Substitutions in a minibinder against phage tail protein

The target is phage tail protein.

Target sequence: MEKQVSQSSLRALALAPMAGFRTKVVTVPEWENATVKLREPSAQAWLEWQQVLNPKQTDGETDELTAAERALRNKSADVVLFIDVLLEEDGTQVFSEEDKPQVELFYGPVHARLLKQALDLTTSAAEVEKP

Starting binder sequence: SEGETEEEREERILDKIAKFIKKVGQKASQKPGVNTNLAHKLMWKARTYEATPEMSLEEGVRLFRSFLRWLKEQGVELSEESRKAMEEIKRLVN

A model of the two together, with the target as the first chain:
């Protein structure tokens, strides 16, 4: 009985949906001190982020958008990431893909701060070497 | 003076770094590998510079070098065009 638990447990831990992602629980003062869980973006969210920024899939160095249009496109791309990384404490997503248009309407400094905190969970080799 | 100011030079170098990371990172991130999220984070930072240029040259050089380290660790081969762009940036920042 005792011998089987540790090996089975390690496999289950390694294959858990969140096993490959770092998370952080934060309190959001602007939302009546609600508590949320932030996670690193998924590979799918990053691919959608790239698609929003480069919908024609060109290697092109230029786009023909105005500065304002580019800012709106960048916001739409960041909302894709934000929806992916914002979780309830139990790990379920707060928003779904269907919520994207509404989140885009209200996306502001608090949301951008939370996204940045989620992205900061990703570390480089140099950052890992620093205590 | 005539010609490029130091600030204009720094902005030009940062622009080259951002464009390099954006272009090369998009292609390289499609490869399966450990730490694809790191490449995407570096691309996100490069794009953020283009929208809100608050990055110092020192920060941009660190971003560039972190990206080059990631490329090496993942065994990414660059196109001839991208390799030339990389070498130009190295020359400008060394």
């Amino acid at each position: 009985m005792e011998k089987q638990v540790s090996q089975s447990s390690l496999r289950a831990l390694a294959l858990a949906p969140m096993a490959g992602f770092r998370t952080k629980v934060v309190t959001v003062p602007e939302w009546e001190n609600a508590t949320v869980k932030l996670r690193e973006p998924s590979a799918q969210a990053w691919l959608e982020w790239q698609q929003v920024l480069n919908p024609k899939q060109t290697d092109g160095e230029t786009d023909e958008l105005t500065a304002a249009e580019r800012a709106l496109r960048n916001k739409s791309a960041d909302v894709v990431l934000f929806i992916d990384v914002l979780l309830e404490e139990d790990g379920t997503q707060v928003f779904s893909e269907e919520d994207k248009p509404q989140v885009e309407l209200f996306y502001g400094p608090v949301h951008a701060r939370l996204l940045k905190q989620a992205l900061d969970l990703t570390t480089s080799a140099a950052e890992v070497e620093k205590p | 003076s005539e010609g490029e100011t130091e600030e204009e030079r720094e902005e030009r170098i940062l622009d080259k770094i951002a464009k390099f990371i954006k272009k090369v990172g998009q292609k390289a991130s499609q490869k399966p590998g450990v730490n694809t999220n790191l490449a995407h984070k570096l691309m996100w930072k490069a794009r953020t510079y283009e929208a809100t240029p608050e990055m110092s040259l020192e920060e941009g050089v660190r971003l560039f070098r972190s990206f080059l380290r990631w490329l090496k660790e993942q065994g990414v081969e660059l196109s001839e065009e991208s390799r030339k762009a990389m070498e130009e940036i190295k020359r400008l920042v060394n």

All structures and binding changes here are computed predictions, not laboratory measurements.

1. The K19N/W44V variant's predicted grip on the target is looser than that of the starting design, which remains the reference. In the reference, binder Trp44 in helix 2 lies against target Trp46, Trp49 and Leu119 and hydrogen-bonds to Asp78, while binder Lys19 has no steady partner. The variant cannot be placed with confidence. Losing the large indole ring is the likelier cause, although the two substitutions are not separated.

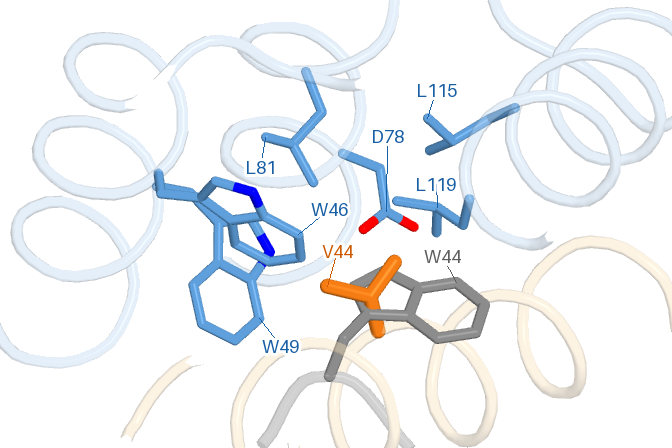
W44V near target Trp46, Trp49, Asp78 and Leu119, with the old side chain in gray, the new one in orange and target residues in blue. The close-ups each come from a single predicted structure, whose polar contacts are dashed; the text follows the consensus of the predictions, so the two can differ.

2. Computed scoring of H40W/R69G places it about level with the reference, which is kept. Binder His40 in helix 2 touches target Trp46 and hydrogen-bonds to Gln50. Tryptophan keeps the first contact and trades the second for packing against target Ala43, while binder Met43 loses target Trp49. These changes may offset one another. Binder Arg69 in helix 3 only grazes the target, so glycine removes little contact.

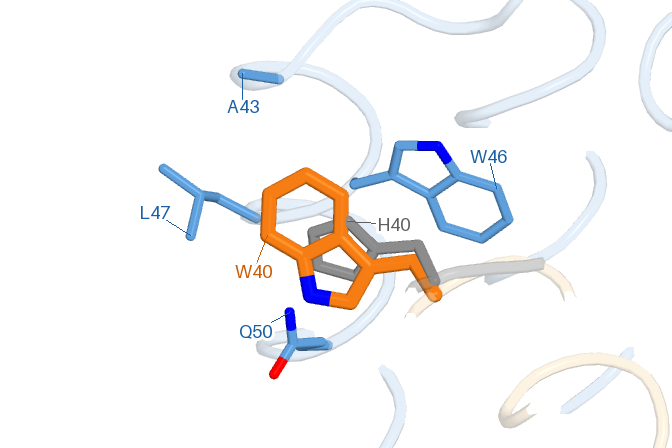
H40W beside target Ala43, Trp46 and Gln50.

3. The binder with H40Y is expected to bind about as avidly as the reference, and the substitution is not retained. Tyrosine, also a ring with a polar group, reproduces histidine's contacts with target Trp46 and Gln50. Binder Ser29 loses its hydrogen bond to that glutamine at no evident net cost.

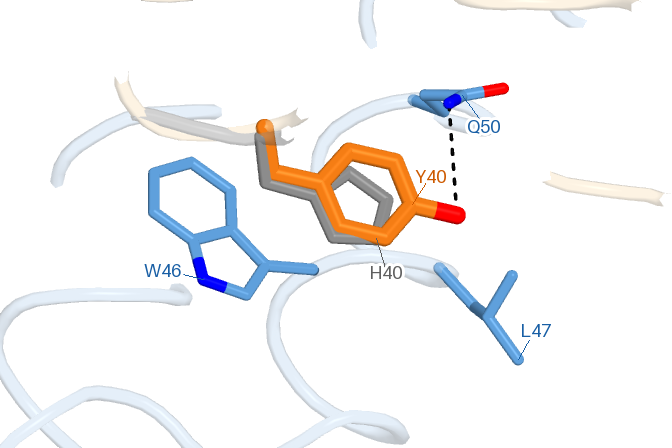
H40Y beside target Trp46, Leu47 and Gln50.

4. The H40P/K41R variant's modelled grip is looser than the reference's. Binder Lys41 originally rests against target Thr122 and bonds to its backbone, but no reliable arrangement emerges for the variant. Proline lacks the backbone amide hydrogen that a helix uses, so it may distort helix 2 as well as remove the histidine contacts. Arginine's share is unknown.

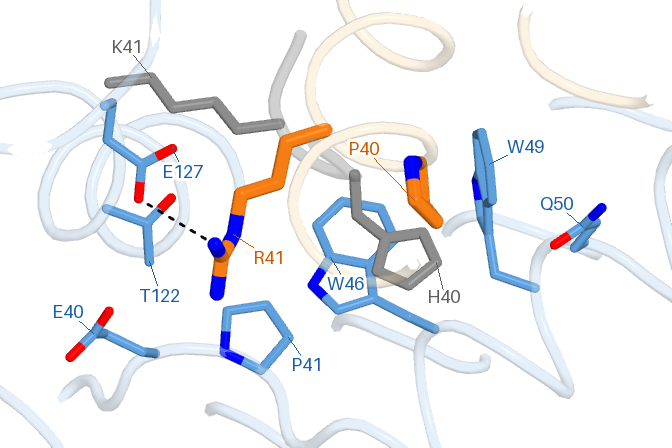
K41R and H40P with target Trp46, Gln50, Thr122 and Glu127.

5. Scoring of L38T/R69L predicts binding roughly level with the reference, so neither substitution is carried forward. Threonine at binder position 38 touches target Ser124 as leucine does. Binder Leu69 packs against target Ala126, which arginine only brushes, while the salt bridge from binder Lys27 to target Asp59 disappears. Both substituted sites appear to tolerate some change in polarity.

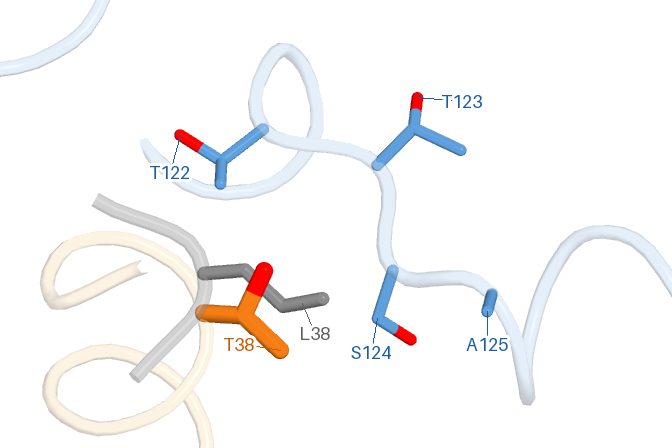
L38T alongside target Thr122, Thr123, Ser124 and Ala125.

6. The binder with L38Y/H40I/E73Y is predicted to bind less avidly than the reference. Binder Leu38 and His40 both meet the target in the reference, whereas Glu73 makes no lasting contact. The variant's placement is too uncertain to read. Crowding at position 38 or the loss of a ring at position 40 could contribute, but neither is isolated.

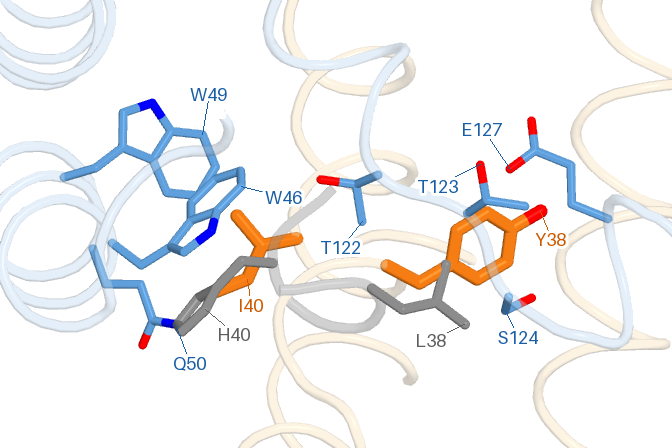
L38Y and H40I with target Trp46, Gln50 and Ser124.

7. The S29N variant's computed grip is looser than the reference's. Binder Ser29 in helix 1 hydrogen-bonds to target Gln50, and the asparagine variant yields no dependable complex. Variant 3 loses that bond without a clear penalty, so difficulty accommodating the larger amide is a more plausible explanation than the loss of the bond alone.

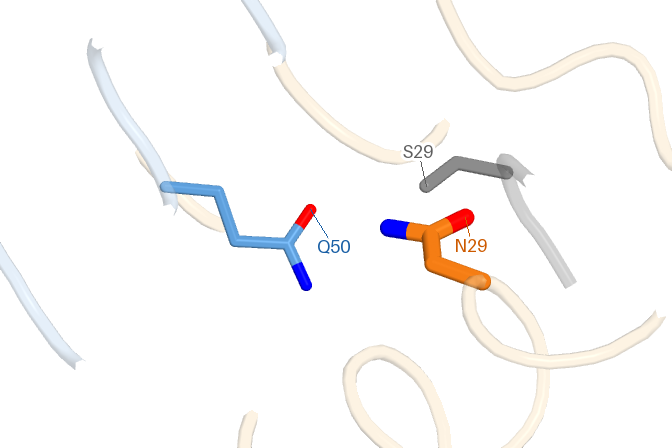
S29N next to target Gln50.

8. Computed scoring of R47Y places it far above the reference. Binder Arg47 in helix 2 contacts target Asn74 and forms a salt bridge with Asp78. Tyr47 instead lies against target Trp49 and Leu53 and makes a backbone hydrogen bond to Asn74. Binder Ala51 also gains contact with target Asn74, while binder Ser29 loses its bond to target Gln50. Covering this hydrophobic patch with a ring appears to be worth much more than the salt bridge. This variant becomes the reference.

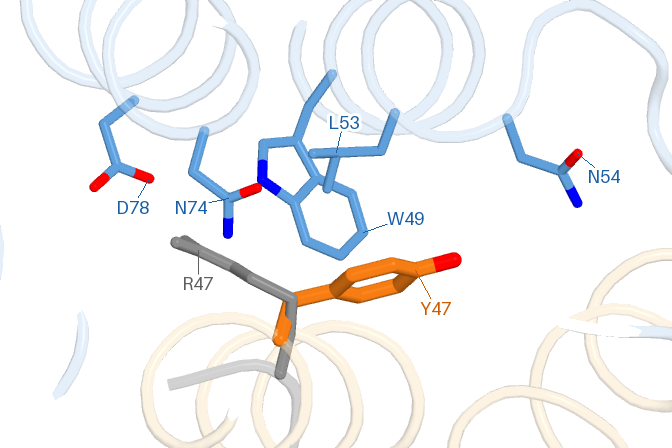
R47Y among target Trp49, Leu53, Asn74 and Asp78.

9. The binder with K23G/Q26K/K45G is expected to bind far less avidly than the new reference. There, binder Lys23 touches target Asp59, binder Gln26 hydrogen-bonds to target Asn54, and binder Lys45 just reaches target Glu127. The variant has no trustworthy binding geometry. The glycines may destabilize both helices, and lysine cannot accept hydrogen bonds as glutamine can, but these effects cannot be separated.

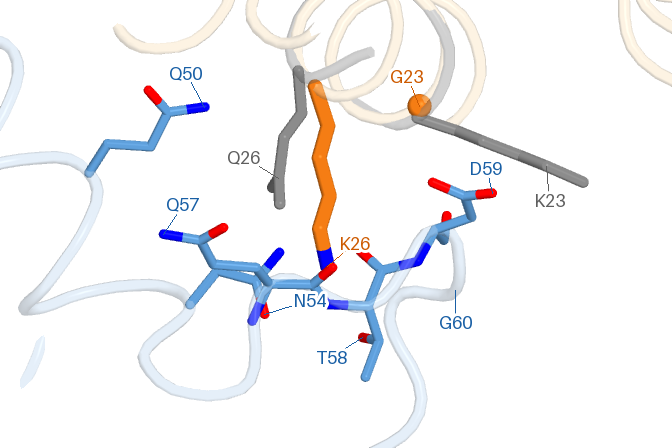
Q26K and K23G, laid onto the reference's pose, near target Asn54 and Asp59.

10. The Q26Y/A51Y variant's predicted grip is far looser than the reference's. Binder Tyr26 gives up the bond to target Asn54, lies against Gln50, Gln57 and Thr58, and bonds to the Gln57 backbone. Binder Tyr51 keeps alanine's contact with target Asn74 and adds packing with Arg70 and a hydrogen bond to Arg73. These contacts do not explain so large a drop, though fitting two bulky rings may strain the interface.

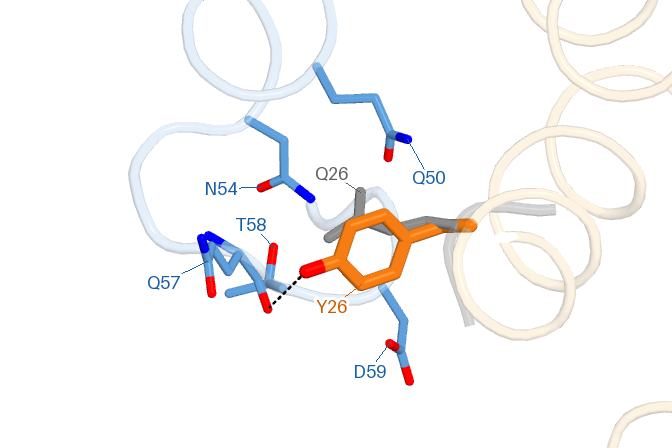
Q26Y with target Gln50, Asn54, Gln57 and Thr58.

11. Scoring of the modelled Q26S/Y47N/R69L complex places it below the reference. Binder Asn47 hydrogen-bonds to target Asn74 but loses tyrosine's packing with Trp49 and Leu53, and binder Ala51 also loses its contact. Binder Ser26 bonds to target Gln50 in place of Asn54, while position 69 still touches target Ala126. A cost for removing the ring would agree with variant 8, although Q26S may contribute.

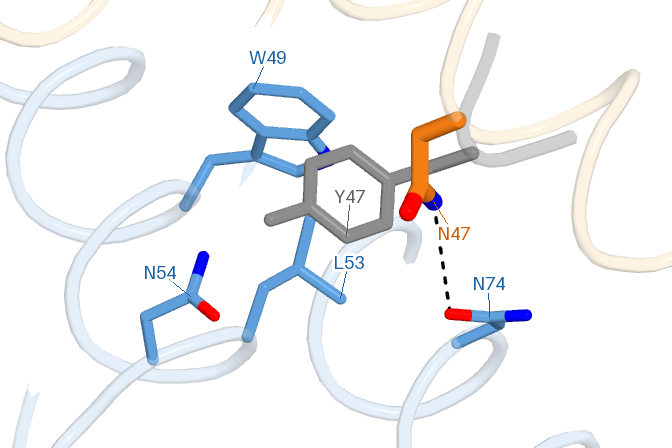
Y47N beside target Trp49, Leu53 and Asn74.

12. The binder with H40F is predicted to bind less avidly than the reference. Phenylalanine keeps histidine's contact with target Trp46 and adds Gln50. Binder Lys41 gains a salt bridge to target Asp120, while binder Lys23 leaves target Asp59. The contacts give no clear cause. Since tyrosine and tryptophan are tolerated here, a ring with a polar group may suit the site better, though those variants predate R47Y.

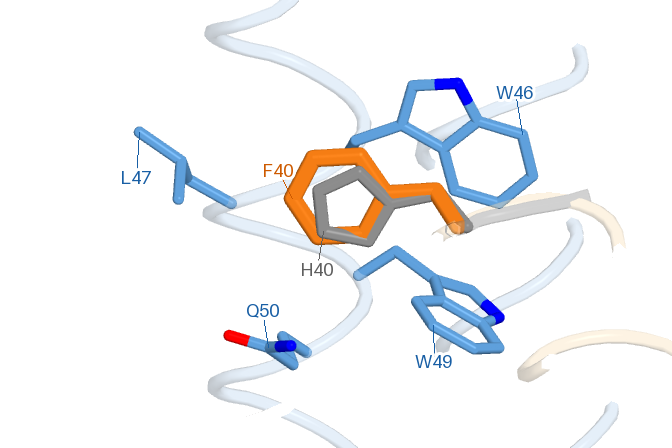
H40F with target Trp46, Trp49 and Gln50.

13. The K41R/W44Y variant's modelled grip is looser than the reference's. Binder Arg41 trades lysine's links to target Thr122 and Glu127 for a bond to the Leu119 backbone and a salt bridge with Asp120. Binder Tyr44 retains tryptophan's partners, including the hydrogen bond to target Asp78, and also touches Leu81. The smaller ring may fill the site less well, but either substitution could be responsible.

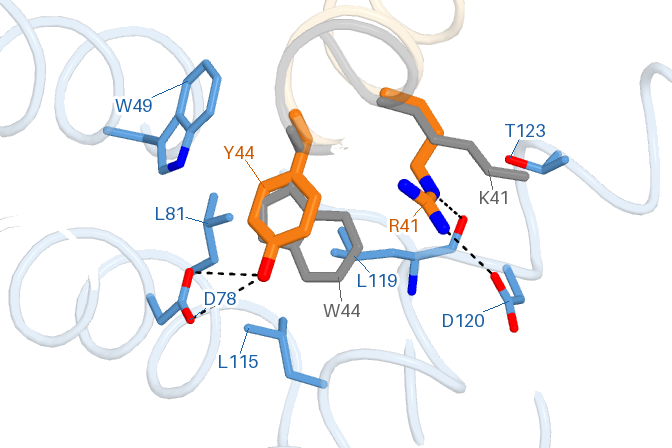
W44Y and K41R with target Trp49, Asp78, Leu119 and Asp120.

14. Computed scoring of Q26N/T36S/W44Y places it below the reference. Binder Tyr44 makes the same contacts as in variant 13. The shorter binder Asn26 bonds to target Gln50 instead of Asn54, and binder Ala51 loses target Asn74. Position 36 has no steady contact with either side chain. W44Y is common to both variants, which casts suspicion on it without isolating it.

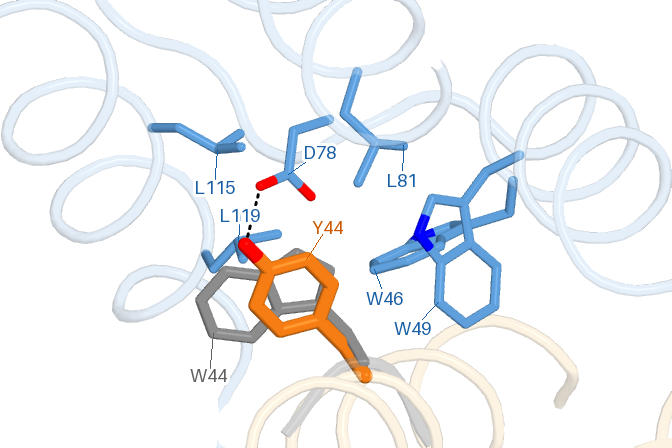
W44Y among target Trp46, Trp49, Asp78 and Leu81.

15. The binder with R69Y is expected to bind about as avidly as the reference, which stays unchanged. Binder Arg69 rests on target Ala126, and tyrosine shifts to the neighbouring Ala125. Together with variants 2 and 5, this suggests that the target asks little of this helix 3 position.

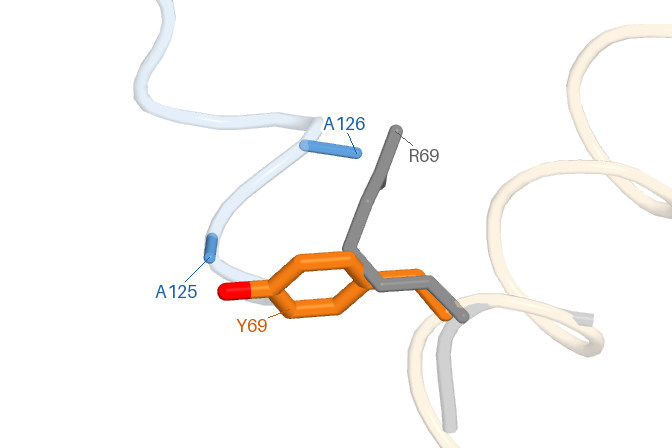
R69Y beside target Ala125 and Ala126.

16. The Q26E/M43L/W44Y variant's predicted grip is far looser than the reference's. Binder Glu26 keeps the bond to target Asn54, binder Leu43 still meets target Trp49, and binder Tyr44 repeats its earlier contacts. Binder Lys23 loses target Asp59. So little change does not account for the size of the drop. A new negative charge near the target's acidic loop around Asp59 may add to any cost of replacing tryptophan.

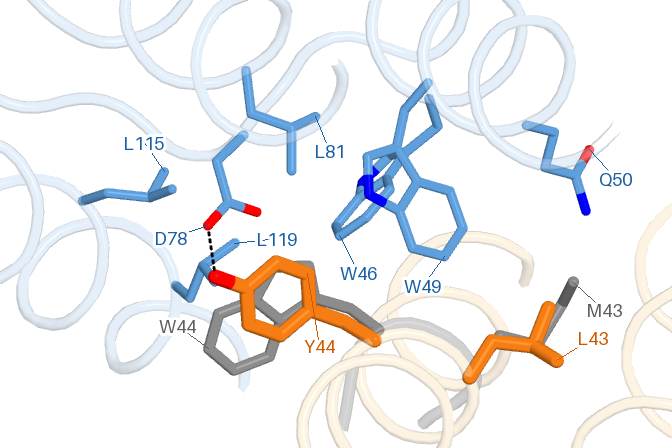
W44Y and M43L with target Trp46, Trp49, Asp78 and Leu119.

17. Scoring of the modelled N37Q/L38I complex places it above the reference. Binder Asn37 in helix 2 only skims the target, whereas the longer glutamine hydrogen-bonds to target Trp46 and the Pro41 backbone. Binder Ile38 extends leucine's contact with target Ser124 to Thr122 and Thr123, and binder Lys23 gains a salt bridge to target Asp59. Glutamine's reach is a plausible source of the gain, although isoleucine may help. Both substitutions enter the reference.

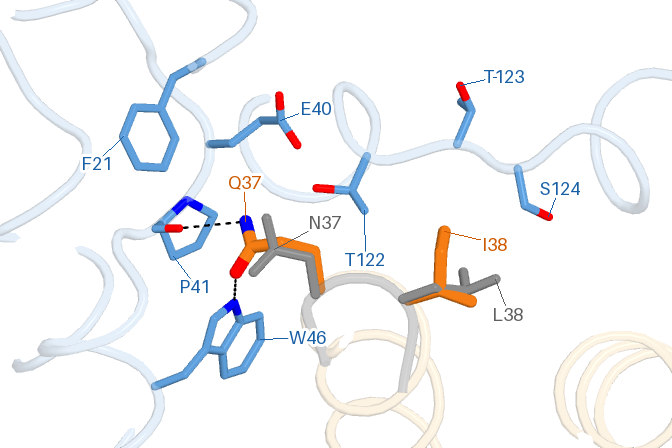
N37Q and L38I with target Pro41, Trp46, Thr122 and Ser124.

18. The binder with I38L/L42F/W70F is predicted to bind more avidly than the reference. The restored binder Leu38 touches only target Thr122, and neither new phenylalanine makes steady target contact, at sites that had little or none before. Binder His40 gains target Trp49, and binder Lys27 replaces Lys23 in the salt bridge to target Asp59. The substituted residues' contacts do not explain the gain, which may reflect packing within the binder. All three substitutions are kept.

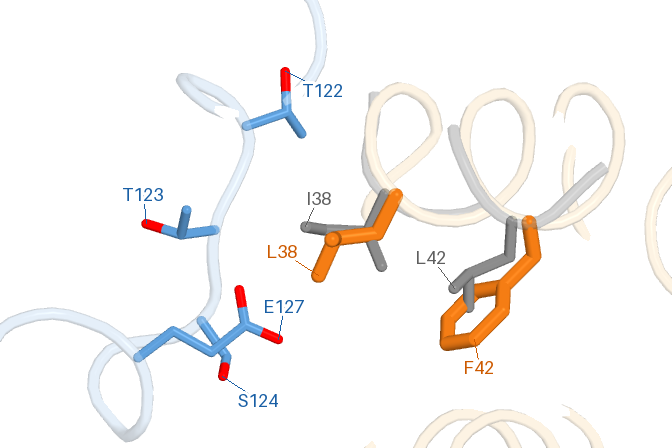
I38L and L42F near target Thr122, Ser124 and Glu127.

Variant 18 is the best design overall, with predicted binding far above that of the start. It carries N37Q, L42F, R47Y and W70F, and its interface is modelled with confidence.

Final binder sequence: SEGETEEEREERILDKIAKFIKKVGQKASQKPGVNTQLAHKFMWKAYTYEATPEMSLEEGVRLFRSFLRFLKEQGVELSEESRKAMEEIKRLVN

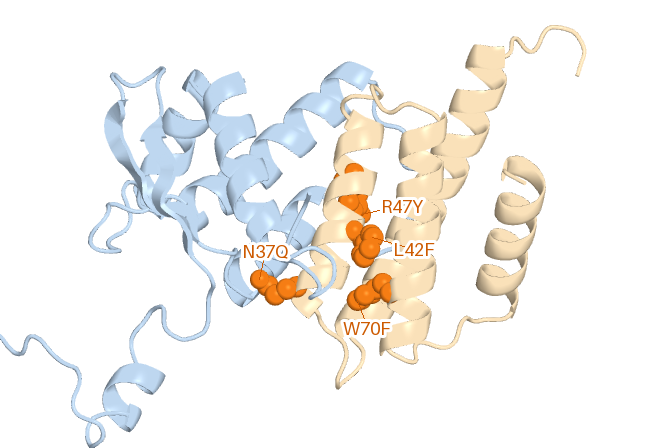
The whole final complex, with the target in pale blue, the binder in pale orange and side chains that differ from the start as orange spheres.

For this target, the predictions favor an aromatic core on binder helix 2. Binder Trp44 covers target Trp46, Trp49 and Leu119 while bonding to Asp78. Binder Tyr47 covers target Trp49 and Leu53 and gives the only large gain traced to one substitution. Beside them, binder Met43 adds hydrophobic packing, position 40 seems to suit a ring with a polar group, and a small Ala51 fits against target Asn74.

Around this core, the predictions favor polar side chains with enough reach. Binder Gln26 bonds to target Gln50, Asn54 and the Thr58 backbone, and binder Gln37 to target Trp46 and the Pro41 backbone. Binder Lys27 and Lys41 pair with target Asp59 and Asp120, respectively. Binder position 69 is permissive, and Phe42 and Phe70 are supported only as part of a combined change.

The predictions disfavor asparagine at binder position 29 and phenylalanine at 40, each tested alone. Combined variants also argue, less directly, against shrinking Trp44 or Tyr47, replacing Gln26, putting proline or glycine into the two main contact helices, and placing bulky rings at both 26 and 51, even when those rings add contacts.